# Reading a greasy, highly charged helical surface: mutations on a three-part binder interface

The hard part of this site is that it asks for two kinds of chemistry at once. The target is a DUF465 domain-containing protein from Candidatus Rokubacteria bacterium, and the surface in question is mostly helical. Phenylalanine, leucine, isoleucine and methionine side chains offer greasy patches, but arginines, lysines, aspartates and glutamates crowd in around them. A binder has to bury the first group without leaving the second unpaired. The binder here is an 88-residue helical miniprotein.

All structures and outcomes below are computed, not measured: they are what a structure prediction model expects, and real binding may differ.

Target sequence: MKQGHHEASGHRGAGFACFTPVPPSERRPCMTEDSLIERLMAENEEFRRLRDEHQGYDRELEGLKGTSPLSAEQQWRITELKKLKLMAKDRMESILRHARVTA

Starting binder sequence: MEELIREAEELLEILPEGEEGEEVREAIRAIIFVLRNPGAVSRSERRMMFFMFLLSFTPGEISDFDFDDDVKEKIRRFLEILRRKERQ

Folding the sequences together gives this model.
């Protein structure tokens, strides 16, 4: 049913060490269950933008569903908003999956 | 945690047949699995899964479902409980 658009893109390149020394002060935080999403919100501009856009699209969708009757233009906007939300969600999932693997 | 599982199981019983109902049902089953099997995934993985679930089932999306109002309200209640848990 929702087959095929959730294919996580793995890295195509081999996992060879493009080894870069890490300064001592850049220790990774403890692997806590809280930190990945919070770290992405703090450090990844694209992830923050996607989160904000997704929320904005949803608020607009909710507002349209609260009005009646809907014009043809509004119906088109509802369809568009649902597509935009899905694209943002899929991109955020991809970022999360890469961050878990590559950190 | 038992409250969240109970709410999820009640949802499974009232969700209608059809594509929208099955979509929600599949997602709910995944949530129940990790709640009943705390060692099956890391806490980080559970948080990510809850996060992705909440991105899929937003107030706008719930309003758009072709469900009865009492079913939609039950979903909203479940999401409120889950959102609090995700923030712990």
């Amino acid at each position: 049913m929702k087959q095929g658009h959730h294919e996580a893109s793995g890295h195509r390149g081999a996992g060879f060490a493009c080894f870069t020394p890490v300064p001592p002060s850049e220790r990774r935080p403890c692997m806590t269950e809280d930190s990945l999403i919070e770290r992405l919100m703090a450090e990844n501009e694209e992830f923050r933008r996607l989160r904000d856009e997704h929320q904005g699209y949803d608020r607009e969708l909710e507002g349209l569903k609260g009005t009646s009757p809907l014009s043809a233009e509004q119906q088109w906007r509802i369809t568009e908003l649902k597509k935009l939300k899905l694209m943002a969600k899929d991109r955020m999932e991809s970022i999360l999956r890469h961050a878990r693997v590559t950190a | 945690m038992e409250e969240l599982i109970r709410e999820a199981e009640e949802l499974l019983e009232i969700l209608p047949e059809g594509e929208e109902g099955e979509e929600v049902r599949e997602a709910i089953r995944a949530i129940i699995f990790v709640l009943r099997n705390p060692g099956a995934v890391s806490r980080s993985e559970r948080r990510m899964m809850f996060f992705m679930f909440l991105l899929s089932f937003t107030p706008g999306e719930i309003s758009d479902f072709d469900f009865d109002d009492d079913v939609k309200e039950k979903i909203r209640r479940f999401l409120e409980i889950l959102r609090r848990k995700e923030r712990q």

In the starting model, binder helix 3 does most of the greasy work. Its Phe51 sits among target Ile37, Phe47, Arg51 and Leu96, and its Met48 lies against target Leu96 and Arg100. At the start of helix 4, binder Glu61 and Asp64 pair with target lysines: Glu61 with Lys85, Asp64 with Lys65 and Lys82. Each variant below is compared with the reference, meaning the best design so far.

## F33W + A40Q + S44A

This variant changes helix 2 (Phe33), a loop (Ala40) and helix 3 (Ser44). Predicted affinity rises, and all three mutations carry forward into the reference.

Neither Trp33 nor Gln40 gains a steady target contact. Ser44 only grazes target Leu36, whereas Ala44 rests against target Glu33 and Asp34. The pose also shifts: binder Arg47 now hydrogen-bonds to the backbone of target Asp34 and forms a salt bridge with Glu38, while binder Glu45 no longer packs against Arg100. A small, nonpolar Ala44 may allow a closer approach here, but the three mutations can't be separated.

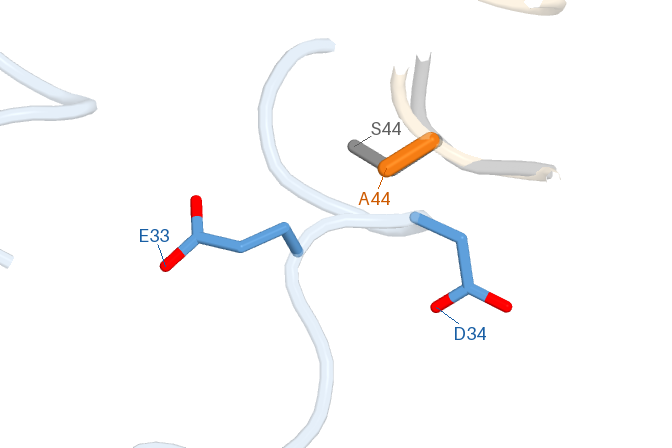
Close-up of S44A beside target Glu33 and Asp34, with the old binder laid onto the new pose; the old side chain is gray, the new one orange and the target's residues blue. Each close-up shows one of several predicted models, with close polar atoms joined by dashes; the text goes by what most predictions agree on, which may be fewer bonds.

## P59K + E61Q + E86Q

Two mutations fall at the start of helix 4 and one in helix 5. The calculation strongly disfavors the combination, and the reference stays as it was.

In the reference, Pro59 lightly touches target Asp58 and Glu62, Glu61 forms a salt bridge with Lys85, and Glu86 grazes Ile37. The variant's placement is too uncertain to read any new contacts. A plausible contributor is E61Q, since neutral Gln cannot form a salt bridge with Lys85.

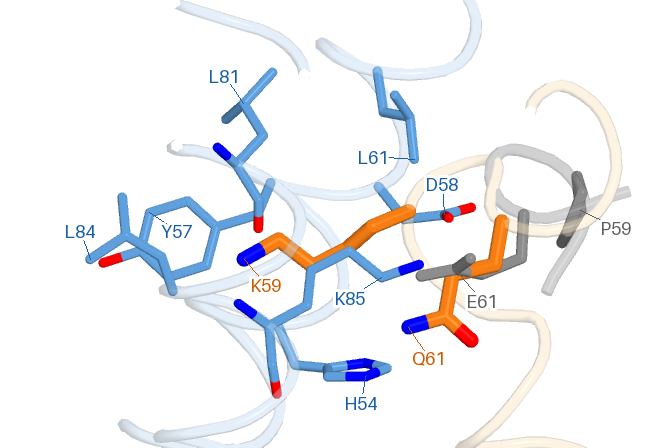
Close-up of E61Q and P59K near target Asp58, Leu61 and Lys85, with the variant laid onto the earlier design's pose.

## M48Q + F51Y + E61A

Here two helix 3 positions in the greasy stretch change along with Glu61 on helix 4. Predicted affinity falls sharply, so none of these is kept.

Met48 covers target Leu96 and Arg100, Phe51 fills the space among Ile37, Phe47, Arg51 and Leu96, and Glu61 pairs with Lys85. The model gives no reliable placement for the replacements. Gln and Tyr both bring polar groups to a largely greasy area, and Ala removes a charge, so any of the three could contribute.

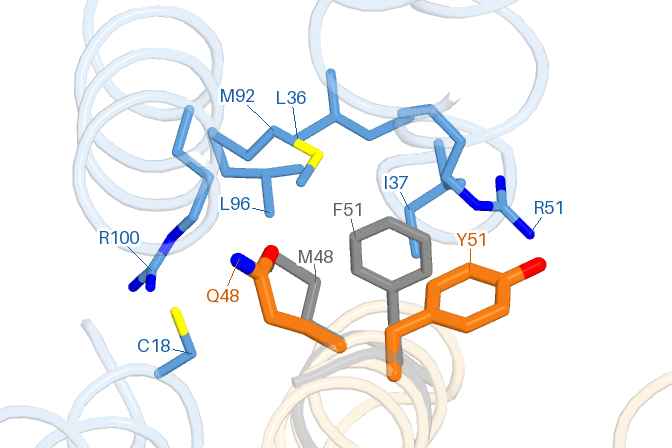
Close-up of F51Y and M48Q near target Ile37, Arg51, Leu96 and Arg100, with the variant laid onto the earlier design's pose.

## V41L + E86Y

Val41 sits in the loop before helix 3, and Glu86 near the binder's C-terminal end. The pair is disfavored by the calculation, and the reference is unchanged.

Val41 has no steady target contact before the change, and Leu41 has none after it. Glu86 loses its faint touch on target Ile37 when it becomes Tyr. The pose shifts as well, but these contacts don't explain the drop.

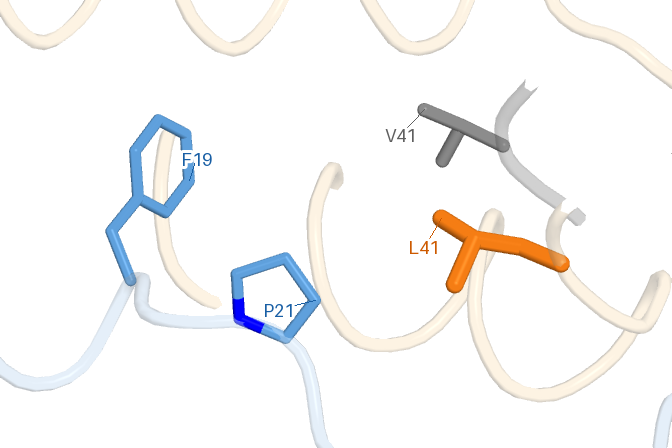
Close-up of V41L near target Phe19 and Pro21.

## E23T + R43Q

Both mutations remove a charge, one on helix 2 and one on helix 3. Predicted affinity falls, and both are dropped.

In the reference, Glu23 packs against target Arg12 and forms a salt bridge with it; Thr23 has no steady contact. Arg43 does the same with target Asp34, while Gln43 only brushes it. Losing two opposite-charge pairs is a reasonable explanation, though the variant can't say which matters more.

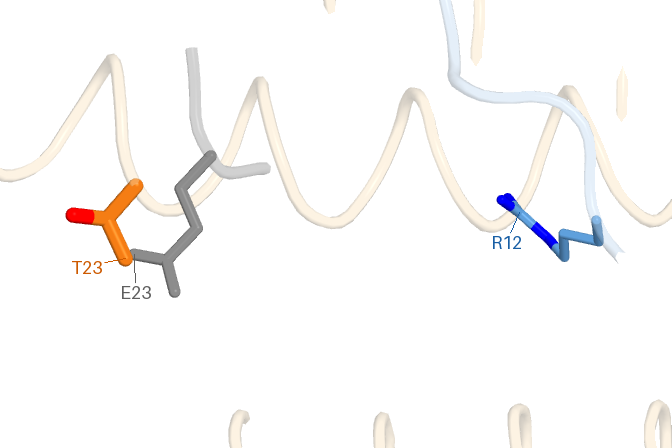
Close-up of E23T beside target Arg12.

## A30R + L55Y + S63N

This variant touches helix 2, helix 3 and helix 4 together. It fares far worse in the prediction, and the reference holds.

Ala30 packs against target Phe16. Leu55 lies against His54, Lys89 and Met92, and its backbone hydrogen-bonds to His54. Ser63 sits against Lys65. None of the new contacts can be read with confidence. Arg30 and Tyr55 are both much bulkier than what they replace, so crowding is one possible cause.

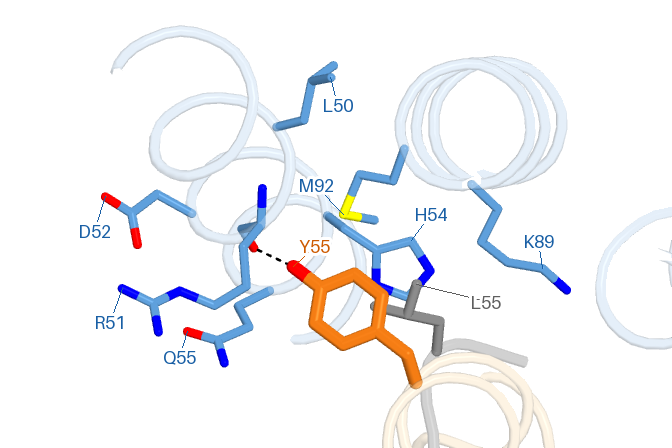
Close-up of L55Y near target His54, Lys89 and Met92.

## A44S + S63E + D64E

One mutation returns position 44 to the starting serine; the other two alter the acidic end of the interface on helix 4. Predicted affinity drops by a large margin, and nothing carries forward.

Yet the contacts look respectable. Ser44 hydrogen-bonds to the backbone of target Glu33, though it no longer packs against Asp34. Glu63 still packs on Lys65. Glu64 packs on Leu61, Lys65 and Lys82, but keeps a salt bridge only with Lys82, where Asp64 paired with both lysines. That lost pairing may contribute, but it seems small beside so large a drop.

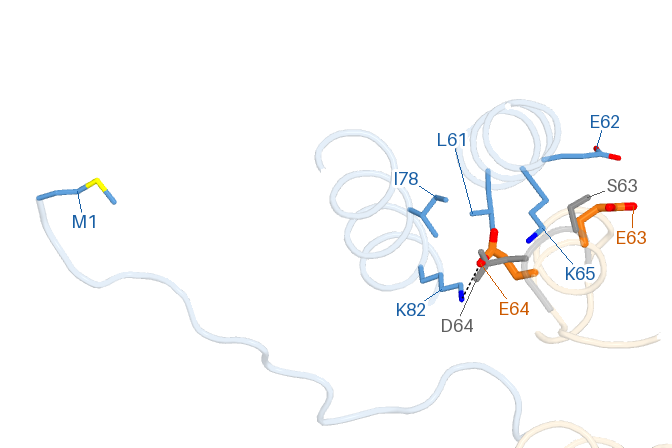
Close-up of D64E and S63E near target Leu61, Lys65 and Lys82.

## L55G + G60Y + E61W

Leu55 is on helix 3, while Gly60 and Glu61 open helix 4. The calculation strongly disfavors this set, which is discarded.

Leu55 covers target His54, Lys89 and Met92, the backbone of Gly60 hydrogen-bonds to Asp58, and Glu61 pairs with Lys85. The variant has no dependable pose. Gly55 has no side chain to cover that patch, and Trp61 has no negative charge for Lys85, so losses on both counts are likely.

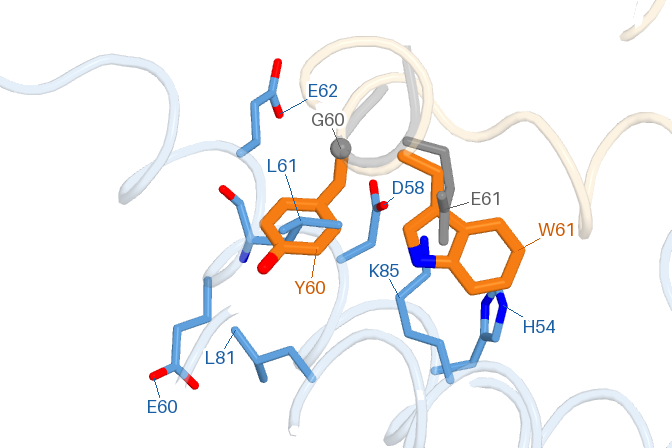
Close-up of G60Y and E61W near target Asp58, Leu61 and Lys85, with the variant laid onto the earlier design's pose.

## E23Y + D64E

Position 23 on helix 2 changes again, this time together with D64E on helix 4. Predicted affinity is lower than the reference's, and neither mutation is kept.

Glu64 still packs on target Lys65 and Lys82 and forms salt bridges with both. Tyr23, by contrast, loses both the packing and the salt bridge with Arg12. The shifted pose even gains a backbone hydrogen bond from Ala44 to Asp34. The clearest loss is the charge pair at Arg12, which uncharged Tyr cannot replace.

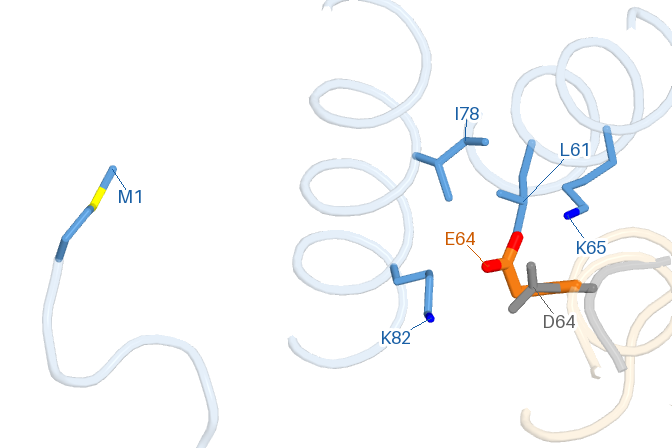
Close-up of D64E near target Leu61, Lys65 and Lys82.

## E23V + E45K

These mutations replace two acidic residues, on helix 2 and helix 3. The prediction is far worse, so the reference stays.

Glu23 has its salt bridge with target Arg12, while Glu45 makes only slight contact with Cys18. No reliable new pose emerges. Val23 cannot pair with Arg12, and Lys45 reverses a charge near a surface that contains several arginines, so electrostatics may be at fault.

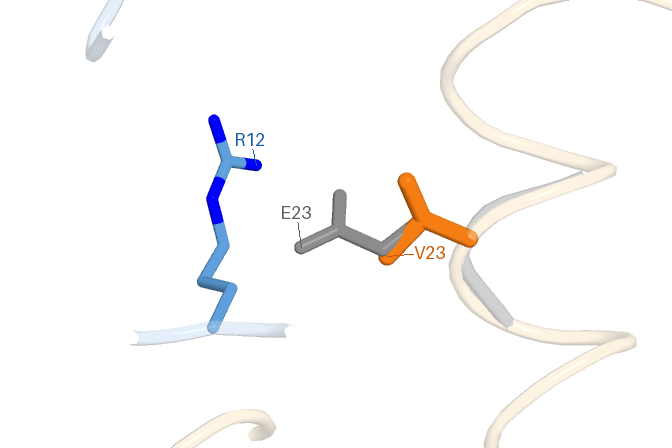
Close-up of E23V beside target Arg12, with the variant laid onto the earlier design's pose.

## A30D + M48F

Position 30 is on helix 2, and position 48 is in the greasy stretch of helix 3. The calculation favors this variant, and both mutations join the reference.

Ala30 packs on target Phe16, but Asp30 has no steady contact. Met48 packs on Leu96 and Arg100; Phe48 instead packs on Phe19, Met31, Leu96 and Arg97. Ala44 also gains a backbone hydrogen bond to Asp34. The broader greasy contact of an aromatic ring at 48 is the likelier source of the gain, although A30D is never tested apart from it.

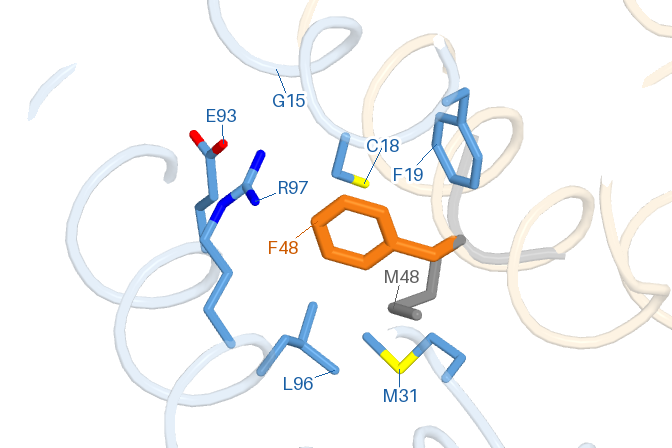
Close-up of M48F near target Phe19, Met31, Leu96 and Arg97.

## E23P + A44I + M49I

One helix 2 position and two helix 3 positions change here. Predicted affinity falls, and the reference remains in place.

Pro23 loses the contact and salt bridge with target Arg12. Ile44 packs on Thr32, Glu33 and Arg100, but gives up Met31 and the backbone hydrogen bond to Asp34. Ile49 loses Met49's packing on Phe16 and Phe19. Phe48 picks up Glu93, which apparently doesn't compensate for these losses.

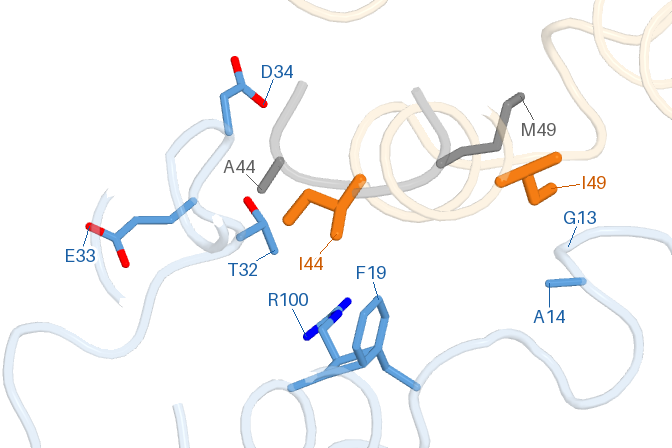
Close-up of A44I and M49I near target Phe19, Thr32, Glu33 and Arg100.

## R43N + F65W + E86S

These sit on helix 3, in the loop after helix 4, and on helix 5. The combination is disfavored, and none of it carries over.

Asn43 still packs on target Asp34 and hydrogen-bonds to it, but the salt bridge made by Arg43 is gone. Position 65 has no steady target contact either way, and Ser86 loses a faint touch on Ile37. The backbone hydrogen bond from Ala44 to Asp34 disappears too. A neutral side chain is probably a weaker partner for Asp34 than a positive one.

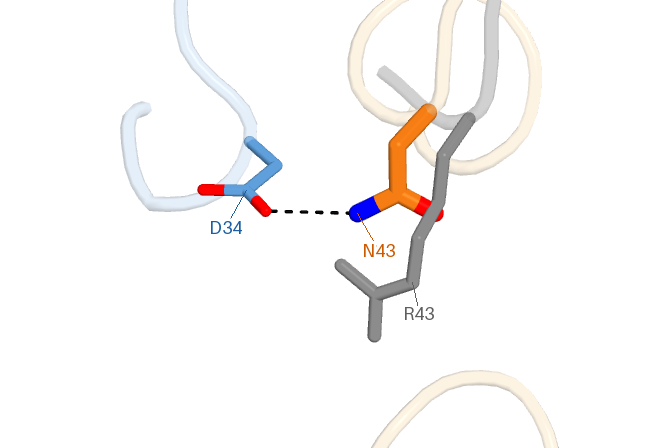
Close-up of R43N beside target Asp34.

## G60S + R83D

Gly60 lies at the start of helix 4; Arg83, on helix 5, has no steady target contact. The variant ranks below the reference, which is retained.

Ser60 keeps the backbone hydrogen bond to target Asp58 and adds hydrogen bonds to Asp58 and Lys85, plus packing on Leu61 and Glu62. Asp83 stays out of contact. The pose shifts and Asp64 no longer packs on Lys82, but the listed contacts don't clearly account for the loss.

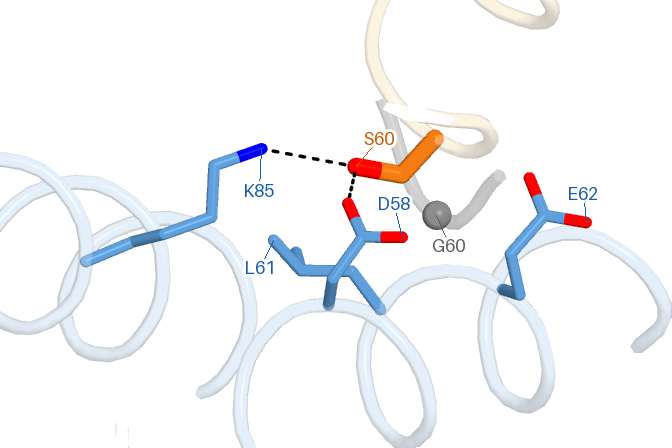
Close-up of G60S near target Asp58, Leu61, Glu62 and Lys85.

## F48S + G60S

G60S returns, now with a change at position 48 on helix 3. Predicted affinity falls steeply, and both mutations are rejected.

Ser60 again gains hydrogen bonds and packing. Ser48 keeps some contact with target Phe19 and Leu96 but loses Met31 and Arg97. Ser63 and Asp64 also lose packing on the lysines. Small, polar Ser is a poor substitute for Phe against greasy neighbors, which may be why this variant fares worse than the previous one.

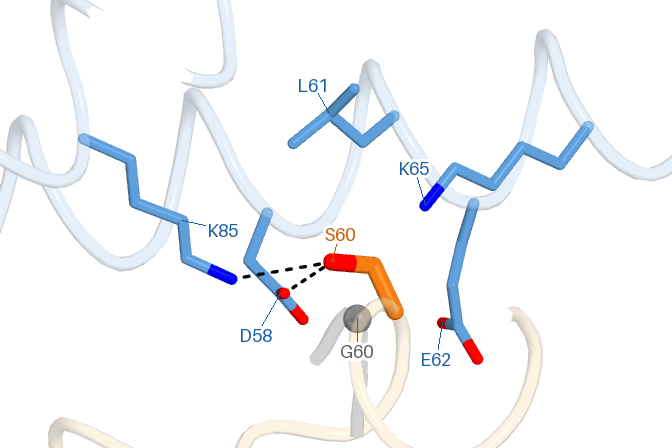
Close-up of G60S near target Asp58, Leu61, Glu62, Lys65 and Lys85.

## W33E + M49Y

The last variant pairs a helix 2 mutation with one on helix 3. It is strongly disfavored by the calculation, so the reference stands.

Trp33 lightly touches target Phe19, and Glu33 does not. Met49 packs on Phe16 and Phe19, while Tyr49 has no steady contact. Ala44 also loses its backbone hydrogen bond to Asp34. Greasy cover over the two phenylalanines is lost, which plausibly hurts.

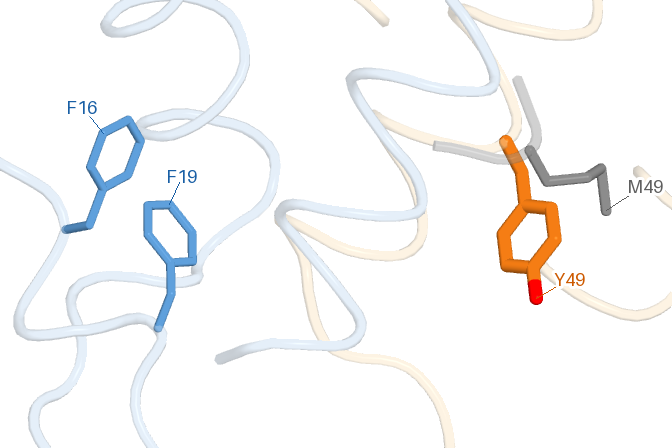
Close-up of M49Y near target Phe16 and Phe19.

## The final design

The best design is the reference set by A30D + M48F. It carries F33W, A40Q, S44A, A30D and M48F, and its predicted affinity is far higher than the starting design's.

Final binder sequence: MEELIREAEELLEILPEGEEGEEVREAIRDIIWVLRNPGQVSRAERRFMFFMFLLSFTPGEISDFDFDDDVKEKIRRFLEILRRKERQ

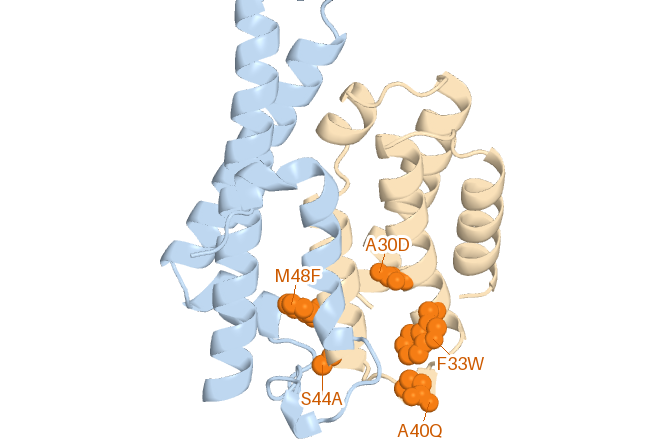
The whole final complex, with the target pale blue, the binder pale orange and the side chains that differ from the start shown as orange spheres.

## What this target wants from a binder

Every variant changes at least two positions, so these lessons are what the predictions favor, not isolated effects.

On helix 3, they favor greasy side chains. Phe48 covers target Phe19, Met31, Leu96 and Arg97, and both polar replacements tried at 48 appear in strongly disfavored variants. Met49 covers Phe16 and Phe19; Ile and Tyr both lose that contact. Phe51 and Leu55 look worth keeping, though the evidence comes only from combinations. Position 44 seems to suit small, nonpolar Ala.

Around that core, charges should be matched. Glu23 faces Arg12, and all four replacements tried there come in losing variants. Arg43 faces Asp34, where neutral Gln and Asn both appear in weaker designs. Glu61 faces Lys85, and every variant that removes its charge fares far worse. Asp64 pairs with Lys65 and Lys82; Glu can also reach them, but neither variant containing it improves.

Gly60 is best left alone for now: Ser adds contacts without a predicted gain. That is the wider caution here, since extra contacts don't guarantee a better design. Avoid polar side chains in the greasy stretch, and avoid neutral ones where a target charge needs a partner.